A lone arginine stands among leucines, valines and prolines at the binding site on this DUF2334 domain-containing protein from Pseudomonadota. The binder was a 126-residue nanobody, numbered here sequentially along its chain. All structures were modelled, and each mutation's effect was judged by comparing computed interfaces, with nothing measured.

Target: MSAPPPPDNPRAGGPIVSIHDVMPHTLERVGHLLGLTAPLGPVDLLVVPGLDWQPPHIATLKGWQQAGHRLAGHGWTHKARHIKRPYHRLHSLLVSRDVAEHLALDADGIIELMNRCHGWFAAHDLAPPDLYVPPAWALGPLPRHRLNETPFQRVEVLAGVIDTTCGHLTPSPVIGFEADTPLRALTLKTLNSLQLNWARITNRPWRLAIHPDDHTLKLAPNLHTTLERARPGATESKGALPP

Starting nanobody: QVQLQESGGGLVQAGGSLTLSCAVSGLTFSLDAMGWFRQAPGKEREFVAAIIWSIGNTYYTDSVKGRFTISRDNAKNTVFLQMNSLKPEDTAVYYCAAVSIVLAVFIDEPESYAYWGQGTQVTVSS

Folding the sequences together gives this model.
């Protein structure tokens, strides 16, 4: 007996929420975030498998999956080798280069990592995910024609979502809040504003990407405002402004 | 504003060598995927080589593996393409390209690159 695949068509013009860095030591914070995002419906939970998962942690993931949330693959350890590039530390305006796990690998290594990530779910009696999000959205040097060698059906990068069977990228905005420096915060705030305007005008779904510690970072107020504005019915209340 | 300028092209006999340079100037702090592409007359622009500066990893199309070497001078923001054992089939305009790796979906595709040089002609005579 097989269940039908979940719909891949979330509500138009609204967010598809993801919570990154789902790890044994982040589960309590992820649970809190799920309370905050509940008005927005089920979310994508980006699981990092190559860590010390114990049976109670797996039971938590199973419970969230049974509640309608979707598990997705998110690297193996979510750690990059130490990269000595002081010159490049100023280049990481959107994401941290220290956690871009794929950048230390060649194409064969990336495919092996993705296969290992995918296999972990079945080994723990979790439904295998169809979605993979590379750490830091950085796919690395994996050519388009080799994506069909990976076990996932979809890969999300900052530019959008790639169908791995044909390599087609569907553009989709990604809104993020992981800003630990003032320069990164300014850059993300500006980019978020532009992408939200584009999504509103085009009535396209958009990714609302949350990391467990975003509430402690410089864009925490923007995260809370964005969640409040994205609630079903919030736009109608505010859109009834007098002429 | 980022500017890329290629140099080092020219005419060379088959079996010979050339070194192409690509100087990168302007606001470069987010650029860390750099590549060489080439376009022969009547053909599409094709991938030759790429380097990811932060880790030093290099990638080559099959037809140039073992003959071409991409490298970068970190102090000068210059990317090089050492071309050895040149063949008439290597005749093309060679372009340097750059992008932030987090924005580059497929490093072997021209569409992934945000910044391009003007190109330098390489002609390999038989």
């Amino acid at each position: 007996m097989s269940a039908p695949p979940p719909p891949d068509n979330p509500r138009a013009g609204g967010p598809i929420v993801s919570i990154h860095d789902v790890m044994p030591h982040t589960l309590e914070r992820v649970g809190h975030l799920l309370g905050l995002t509940a008005p927005l419906g089920p979310v994508d939970l980006l699981v990092v498998p190559g860590l010390d998962w114990q049976p109670p942690h797996i039971a938590t993931l199973k419970g969230w999956q049974q509640a309608g949330h979707r598990l997705a693959g998110h690297g193996w350890t979510h750690k990059a080798r130490h990269i000595k590039r002081p010159y490049h530390r100023l280049h990481s305006l959107l994401v941290s280069r220290d956690v871009a796990e794929h950048l230390a690998l060649d194409a064969d290594g990336i495919i092996e990592l993705m296969n290992r990530c995918h296999g972990w779910f079945a080994a723990h009696d979790l439904a295998p995910p169809d979605l993979y999000v590379p750490p830091a959205w950085a796919l690395g040097p994996l050519p388009r024609h080799r994506l069909n060698e990976t076990p996932f059906q979809r890969v999300e990068v900052l530019a959008g979502v790639i169908d791995t069977t044909c390599g087609h990228l569907t553009p989709s905005p990604v809104i993020g809040f992981e800003a630990d420096t003032p320069l990164r915060a300014l850059t993300l705030k500006t980019l978020n504003s532009l992408q939200l305007n584009w999504a509103r005008i085009t009535n396209r779904p958009w990714r609302l990407a949350i990391h467990p510690d975003d509430h402690t970072l410089k864009l925490a107020p923007n995260l809370h405002t964005t969640l409040e504005r994205a609630r079903p019915g919030a736009t109608e209340s505010k859109g009834a402004l007098p002429p | 504003q980022v500017q890329l300028q290629e140099s080092g092209g020219g005419l060379v006999q088959a079996g010979g060598s050339l070194t192409l340079s690509c100087a990168v100037s302007g606001l470069t702090f987010s650029l860390d995927a750099m590549g060489w592409f080439r376009q022969a007359p009547g053909k599409e622009r094709e991938f030759v080589a790429a380097i990811i500066w932060s880790i030093g990893n290099t990638y080559y199309t099959d037809s140039v593996k073992g003959r071409f070497t991409i490298s970068r001078d970190n102090a000068k923001n210059t990317v090089f393409l050492q071309m050895n054992s040149l063949k008439p089939e290597d005749t093309a305009v060679y372009y340097c390209a750059a992008v932030s790796i987090v924005l580059a979906v497929f490093i072997d595709e021209p569409e992934s690159y945000a910044y391009w040089g003007q190109g330098t002609q390489v002609t390999v005579s038989s």

At the start, the nanobody's CDR3 laid F106 against target P143, R144, L147 and I162, while its E109 formed a salt bridge with R144. Each variant was built on the running best and compared with it. Both chains have an L103, so its owner is always stated.

The first variant combined S54D in CDR2 with I101V in CDR3. S54 had grazed target I83 and R85, and I101 had rested on target L103. Predicted affinity was far lower, and the model found no reliable pose. The modest original contacts did not explain so large a loss.

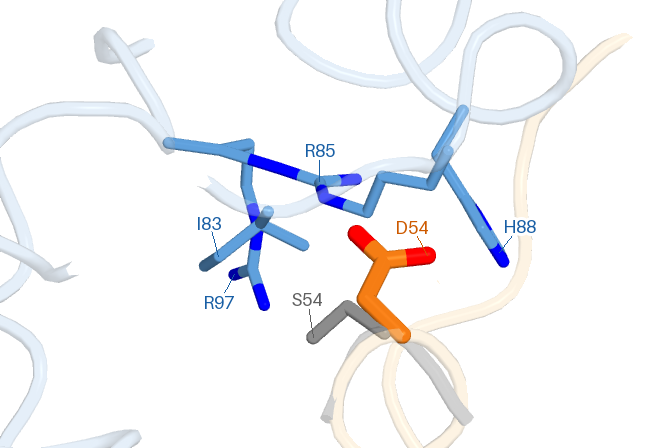
S54D overlaid on the earlier pose near target I83, R85, H88 and R97, with the old side chain gray, the new one orange and target residues blue. Dashes in these pictures mark polar contacts in a single prediction; the text follows the consensus of the predictions, so the two can differ.

Next came L103M and F106Y in CDR3. The binder's L103 had brushed target L94 and L158, while F106 filled the patch beside R144. The pair was predicted to impair binding severely, leaving no dependable pose. Tyrosine's hydroxyl may have been costly to bury among nonpolar side chains, although the methionine could also have contributed.

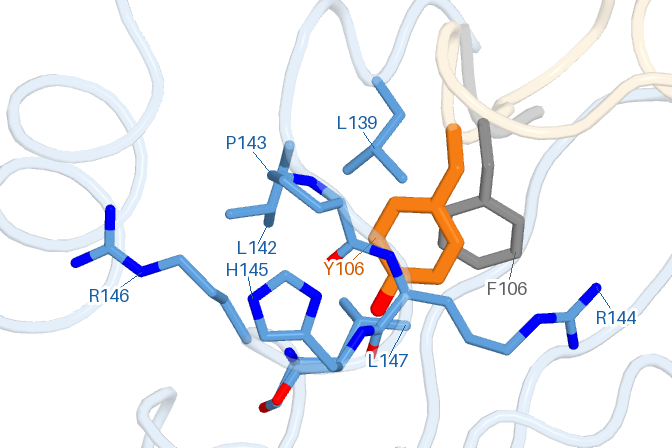
F106Y overlaid on the earlier pose, with target L139, P143, R144 and L147.

S54D was then joined by V102L and P110A in CDR3. S54 had lain lightly against target I83 and R85, V102 had packed on L158, and P110 had no steady partner. Predicted affinity fell sharply. With no credible complex to inspect, the cause remained unclear.

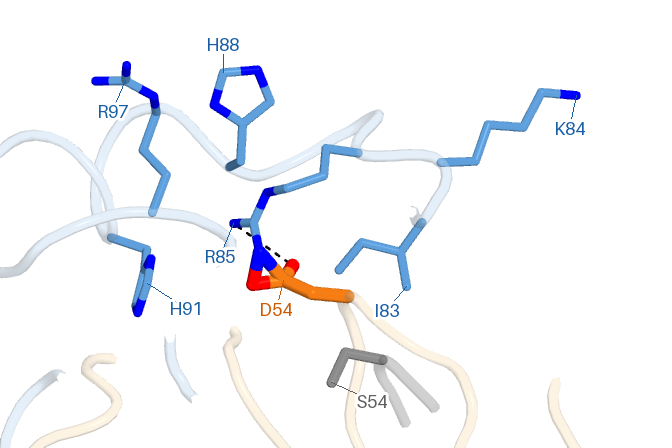
S54D near target I83, R85, H88 and R97.

L31A in CDR1 and S100N in CDR3 changed residues that had no lasting contact with the target. Together they were predicted to improve binding, and the variant became the running best. A31 stayed out of contact, but N100 now lay against target H91. Asparagine's longer reach may have helped, though its effect was not separated from that of L31A.

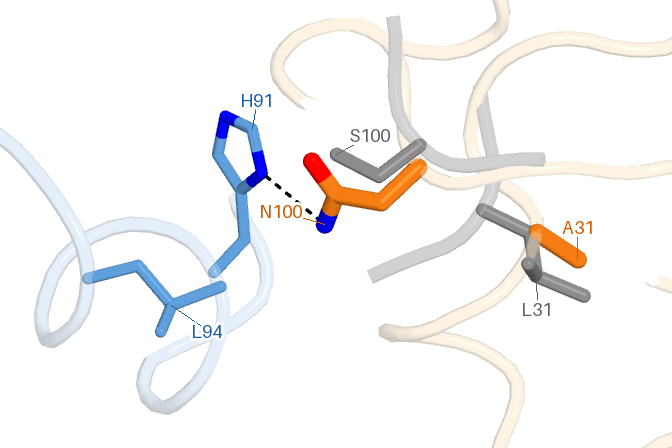
S100N and L31A, with target H91 and L94.

The following variant carried A33L in CDR1, I101V and P110A. Of the old residues, only I101 had steadily touched the target, at its L103. Predicted affinity was higher, and all three mutations were kept. V101 held that contact and binder I52 joined it, while binder V102 lost a contact with target V95. Since L33 and A110 had no steady partners, the loops may have settled differently around the target leucine. Evidently I101V and P110A could be accommodated in this setting.

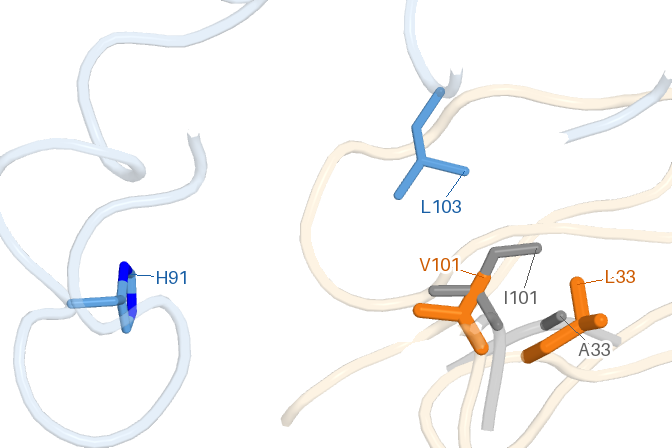
I101V and A33L, with target H91 and L103.

S54D was next combined with I107Q and E109L in CDR3. S54 had skimmed target Y87 and H88, I107 had packed on P141, and E109 had paired with R144. This set was predicted to impair binding heavily, and no convincing pose emerged. Leucine cannot form a salt bridge, and glutamine is a polar partner for a proline ring, so either could have been responsible.

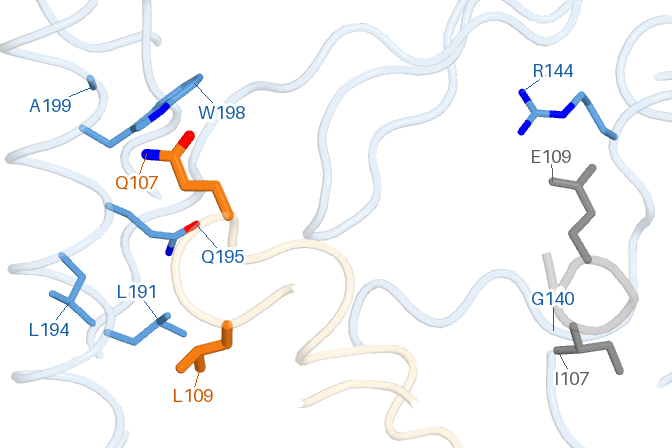
I107Q and E109L overlaid on the earlier pose, with target residues including G140 and R144.

V102L and I107F enlarged hydrophobic CDR3 residues that had rested on target L158 and P141, respectively. Predicted affinity rose, making this the running best. L102 only brushed target A136, A138 and L158, whereas F107 covered both G140 and P141. An aromatic ring can lie flat over glycine and proline, which offers a plausible explanation, although the leucine may have shared in the gain.

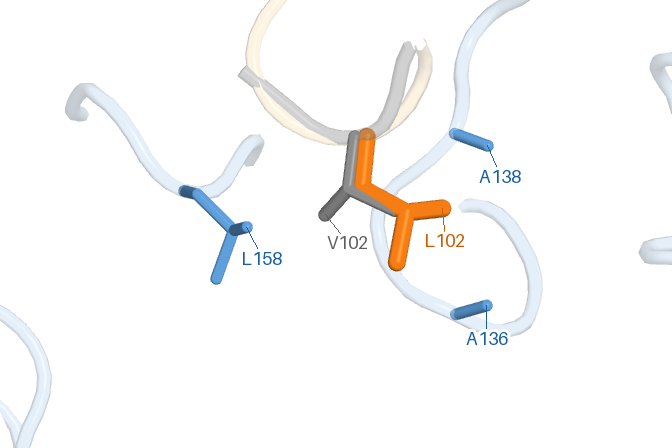
V102L beside target A136, A138 and L158.

Another variant brought together M34I in CDR1, S54D and Y113W in CDR3. S54 had just reached target Y87, and the other two had no stable contacts. Predicted affinity was essentially unchanged, so the running best stood. D54 grazed target H91 and R97, while I34 and W113 remained unengaged. The aspartate was tolerated here, so it was not invariably disruptive.

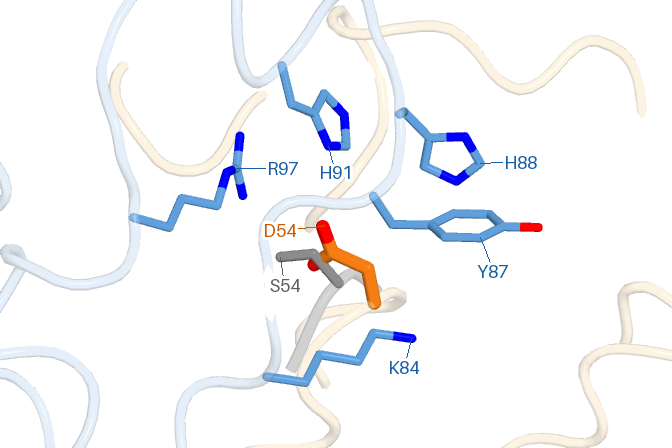
S54D near target Y87, H88, H91 and R97.

Y59I in CDR2 was paired with F106L. Y59 had hydrogen-bonded to the backbone of target L103 and packed on P141, and F106 had touched L139, P143, R144, L147 and I162. The mutations were predicted to impair binding greatly, and the model could not place the nanobody with confidence. Isoleucine lacks a hydrogen-bonding side chain and leucine offers less surface than phenylalanine, so both contact areas may have suffered.

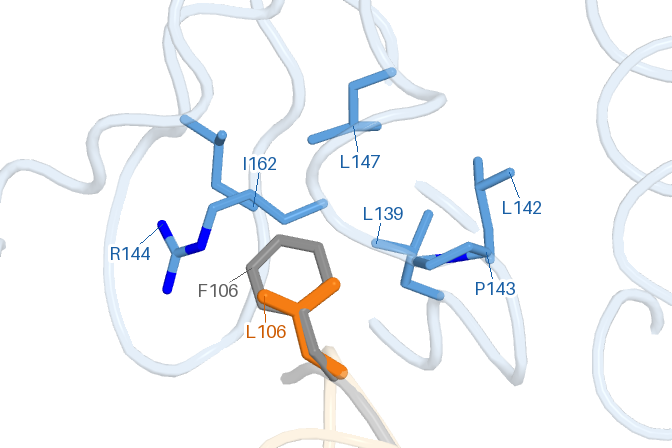
F106L overlaid on the earlier pose, with target L139, P143, R144, L147 and I162.

M34I and S54D were then tried as a pair, replacing a methionine with no steady partner and a serine at the edge of target Y87. Predicted affinity stayed about level, and neither was kept. D54 packed against Y87 and I34 still made no lasting contact, suggesting that closer contact at this rim added little.

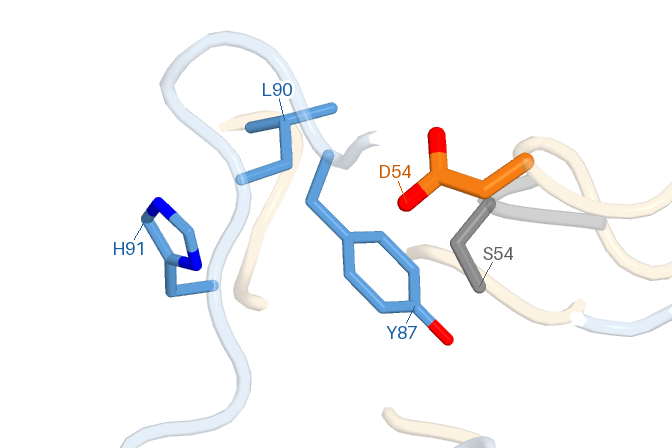
S54D with target Y87, L90 and H91.

S54D was also paired with Y113W, again altering the serine that grazed target Y87 and a tyrosine without steady contacts. No clear change in binding was predicted, and the running best remained. D54 formed a salt bridge with target R97, binder L102 packed on A138, and W113 found no partner. An exposed ion pair may barely repay the water it displaces, and the aspartate's shifting partners across variants suggested that it had no fixed place.

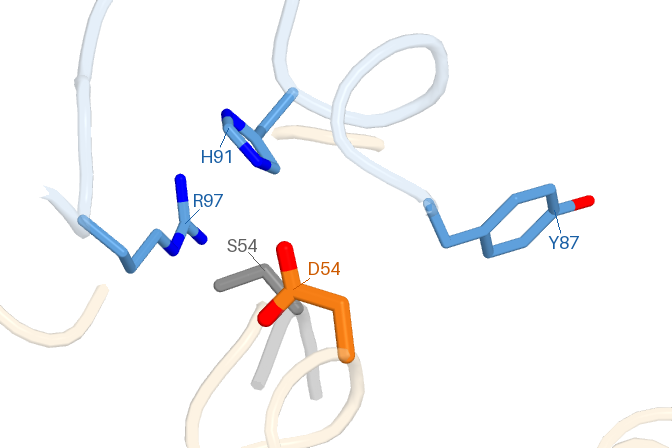
S54D with target Y87, H91 and R97.

L103M, F106L and F107Y changed CDR3 together. The binder's L103 had lightly touched target L158, F106 had occupied the patch around L147, and F107 had covered G140 and P141. Predicted affinity dropped steeply, with no trustworthy pose. Losing F106 was again a likely cause, but L103M had also appeared in an earlier large loss, and the new hydroxyl at 107 could not be cleared.

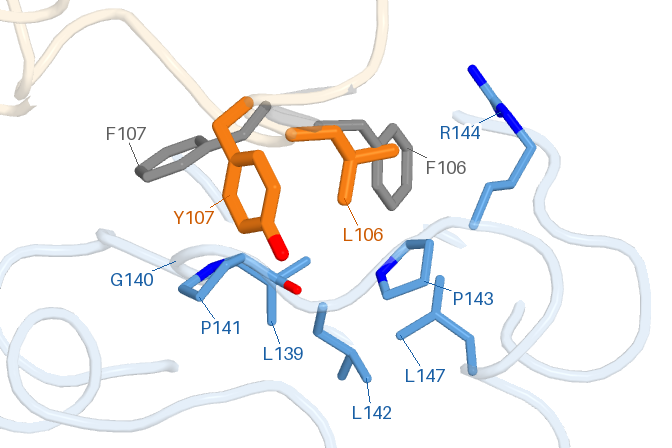
F106L and F107Y overlaid on the earlier pose, with target G140, P141, P143, R144 and L147.

I52D in CDR2 came with E109W. I52 had packed on target L103, while E109 had both leaned on R144 and paired with its charge. Much lower affinity was predicted, and the pose became uncertain. Placing a carboxylate against a leucine and removing one from an arginine probably mismatched the chemistry at both places.

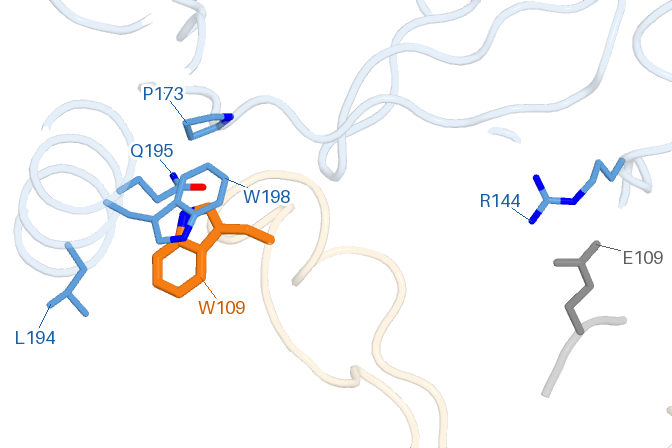
E109W overlaid on the earlier pose, with target residues including R144.

L102I and F106D altered the leucine that brushed target A136, A138 and L158 and the phenylalanine beside R144. This variant was predicted to impair binding substantially. I102 packed on target V95 and L158, and D106 contacted R144 through packing, a salt bridge and a backbone hydrogen bond, but gave up the ring's other partners. Binder E109 lost its own salt bridge, V105 shifted from target V157 toward R144, and D32 met target H91. The new polar contacts apparently could not replace the hydrophobic packing, though L102I was not tested alone.

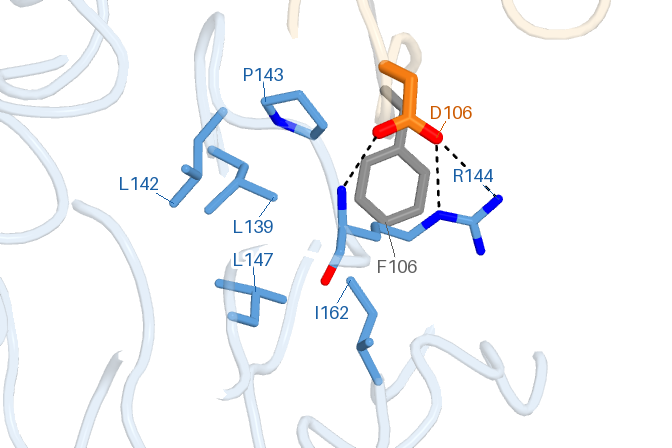
F106D with target L139, P143, R144, L147 and I162.

I52R and V101M replaced binder residues that had both rested on target L103. Predicted affinity was far lower, and no reliable pose was found. A charged arginine and a longer methionine may have fitted poorly where compact, branched side chains had enclosed the leucine.

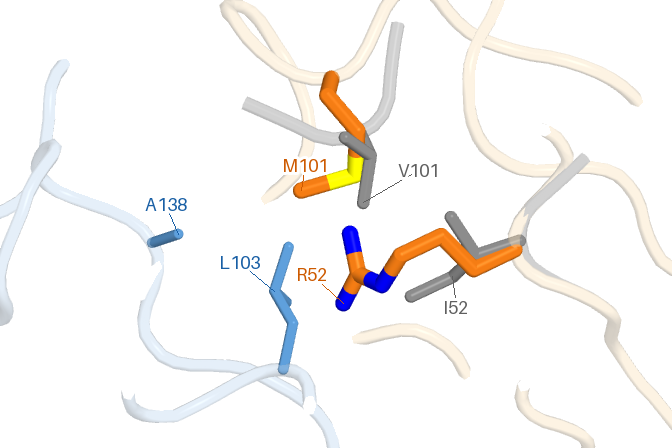
V101M and I52R overlaid on the earlier pose, with target L103 and A138.

The best design overall was the one completed by V102L and I107F, which also carried L31A, A33L, S100N, I101V and P110A. Its interface was modelled with confidence, and its predicted affinity was far higher than that of the starting nanobody.

Final nanobody: QVQLQESGGGLVQAGGSLTLSCAVSGLTFSADLMGWFRQAPGKEREFVAAIIWSIGNTYYTDSVKGRFTISRDNAKNTVFLQMNSLKPEDTAVYYCAAVNVLLAVFFDEAESYAYWGQGTQVTVSS

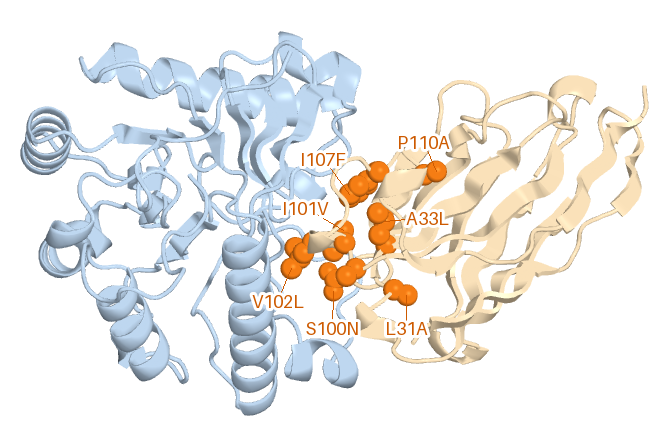
The final complex, with the target pale blue, the binder pale orange and side chains that differ from the start as orange spheres.

The predictions favored a mainly hydrophobic CDR3, with phenylalanine at 106 against target L139, P143, R144, L147 and I162, valine at 105 on V157 and L169, and phenylalanine at 107 over G140 and P141. Glutamate at 109 supplied the partner for target R144. Around target L103, they favored branched hydrophobic residues at binder positions 52, 55 and 101, with N57 and Y59 hydrogen-bonding to its backbone and Y59 also resting on P141.

They disfavored every variant that replaced binder F106, E109 or Y59, or put a charge at 52, although each carried other mutations too. Aspartate at 54 and the substitutions at 34 and 113 brought no predicted gain. Overall, the predictions favored preserving and extending the nonpolar packing over trading it for new charge pairs.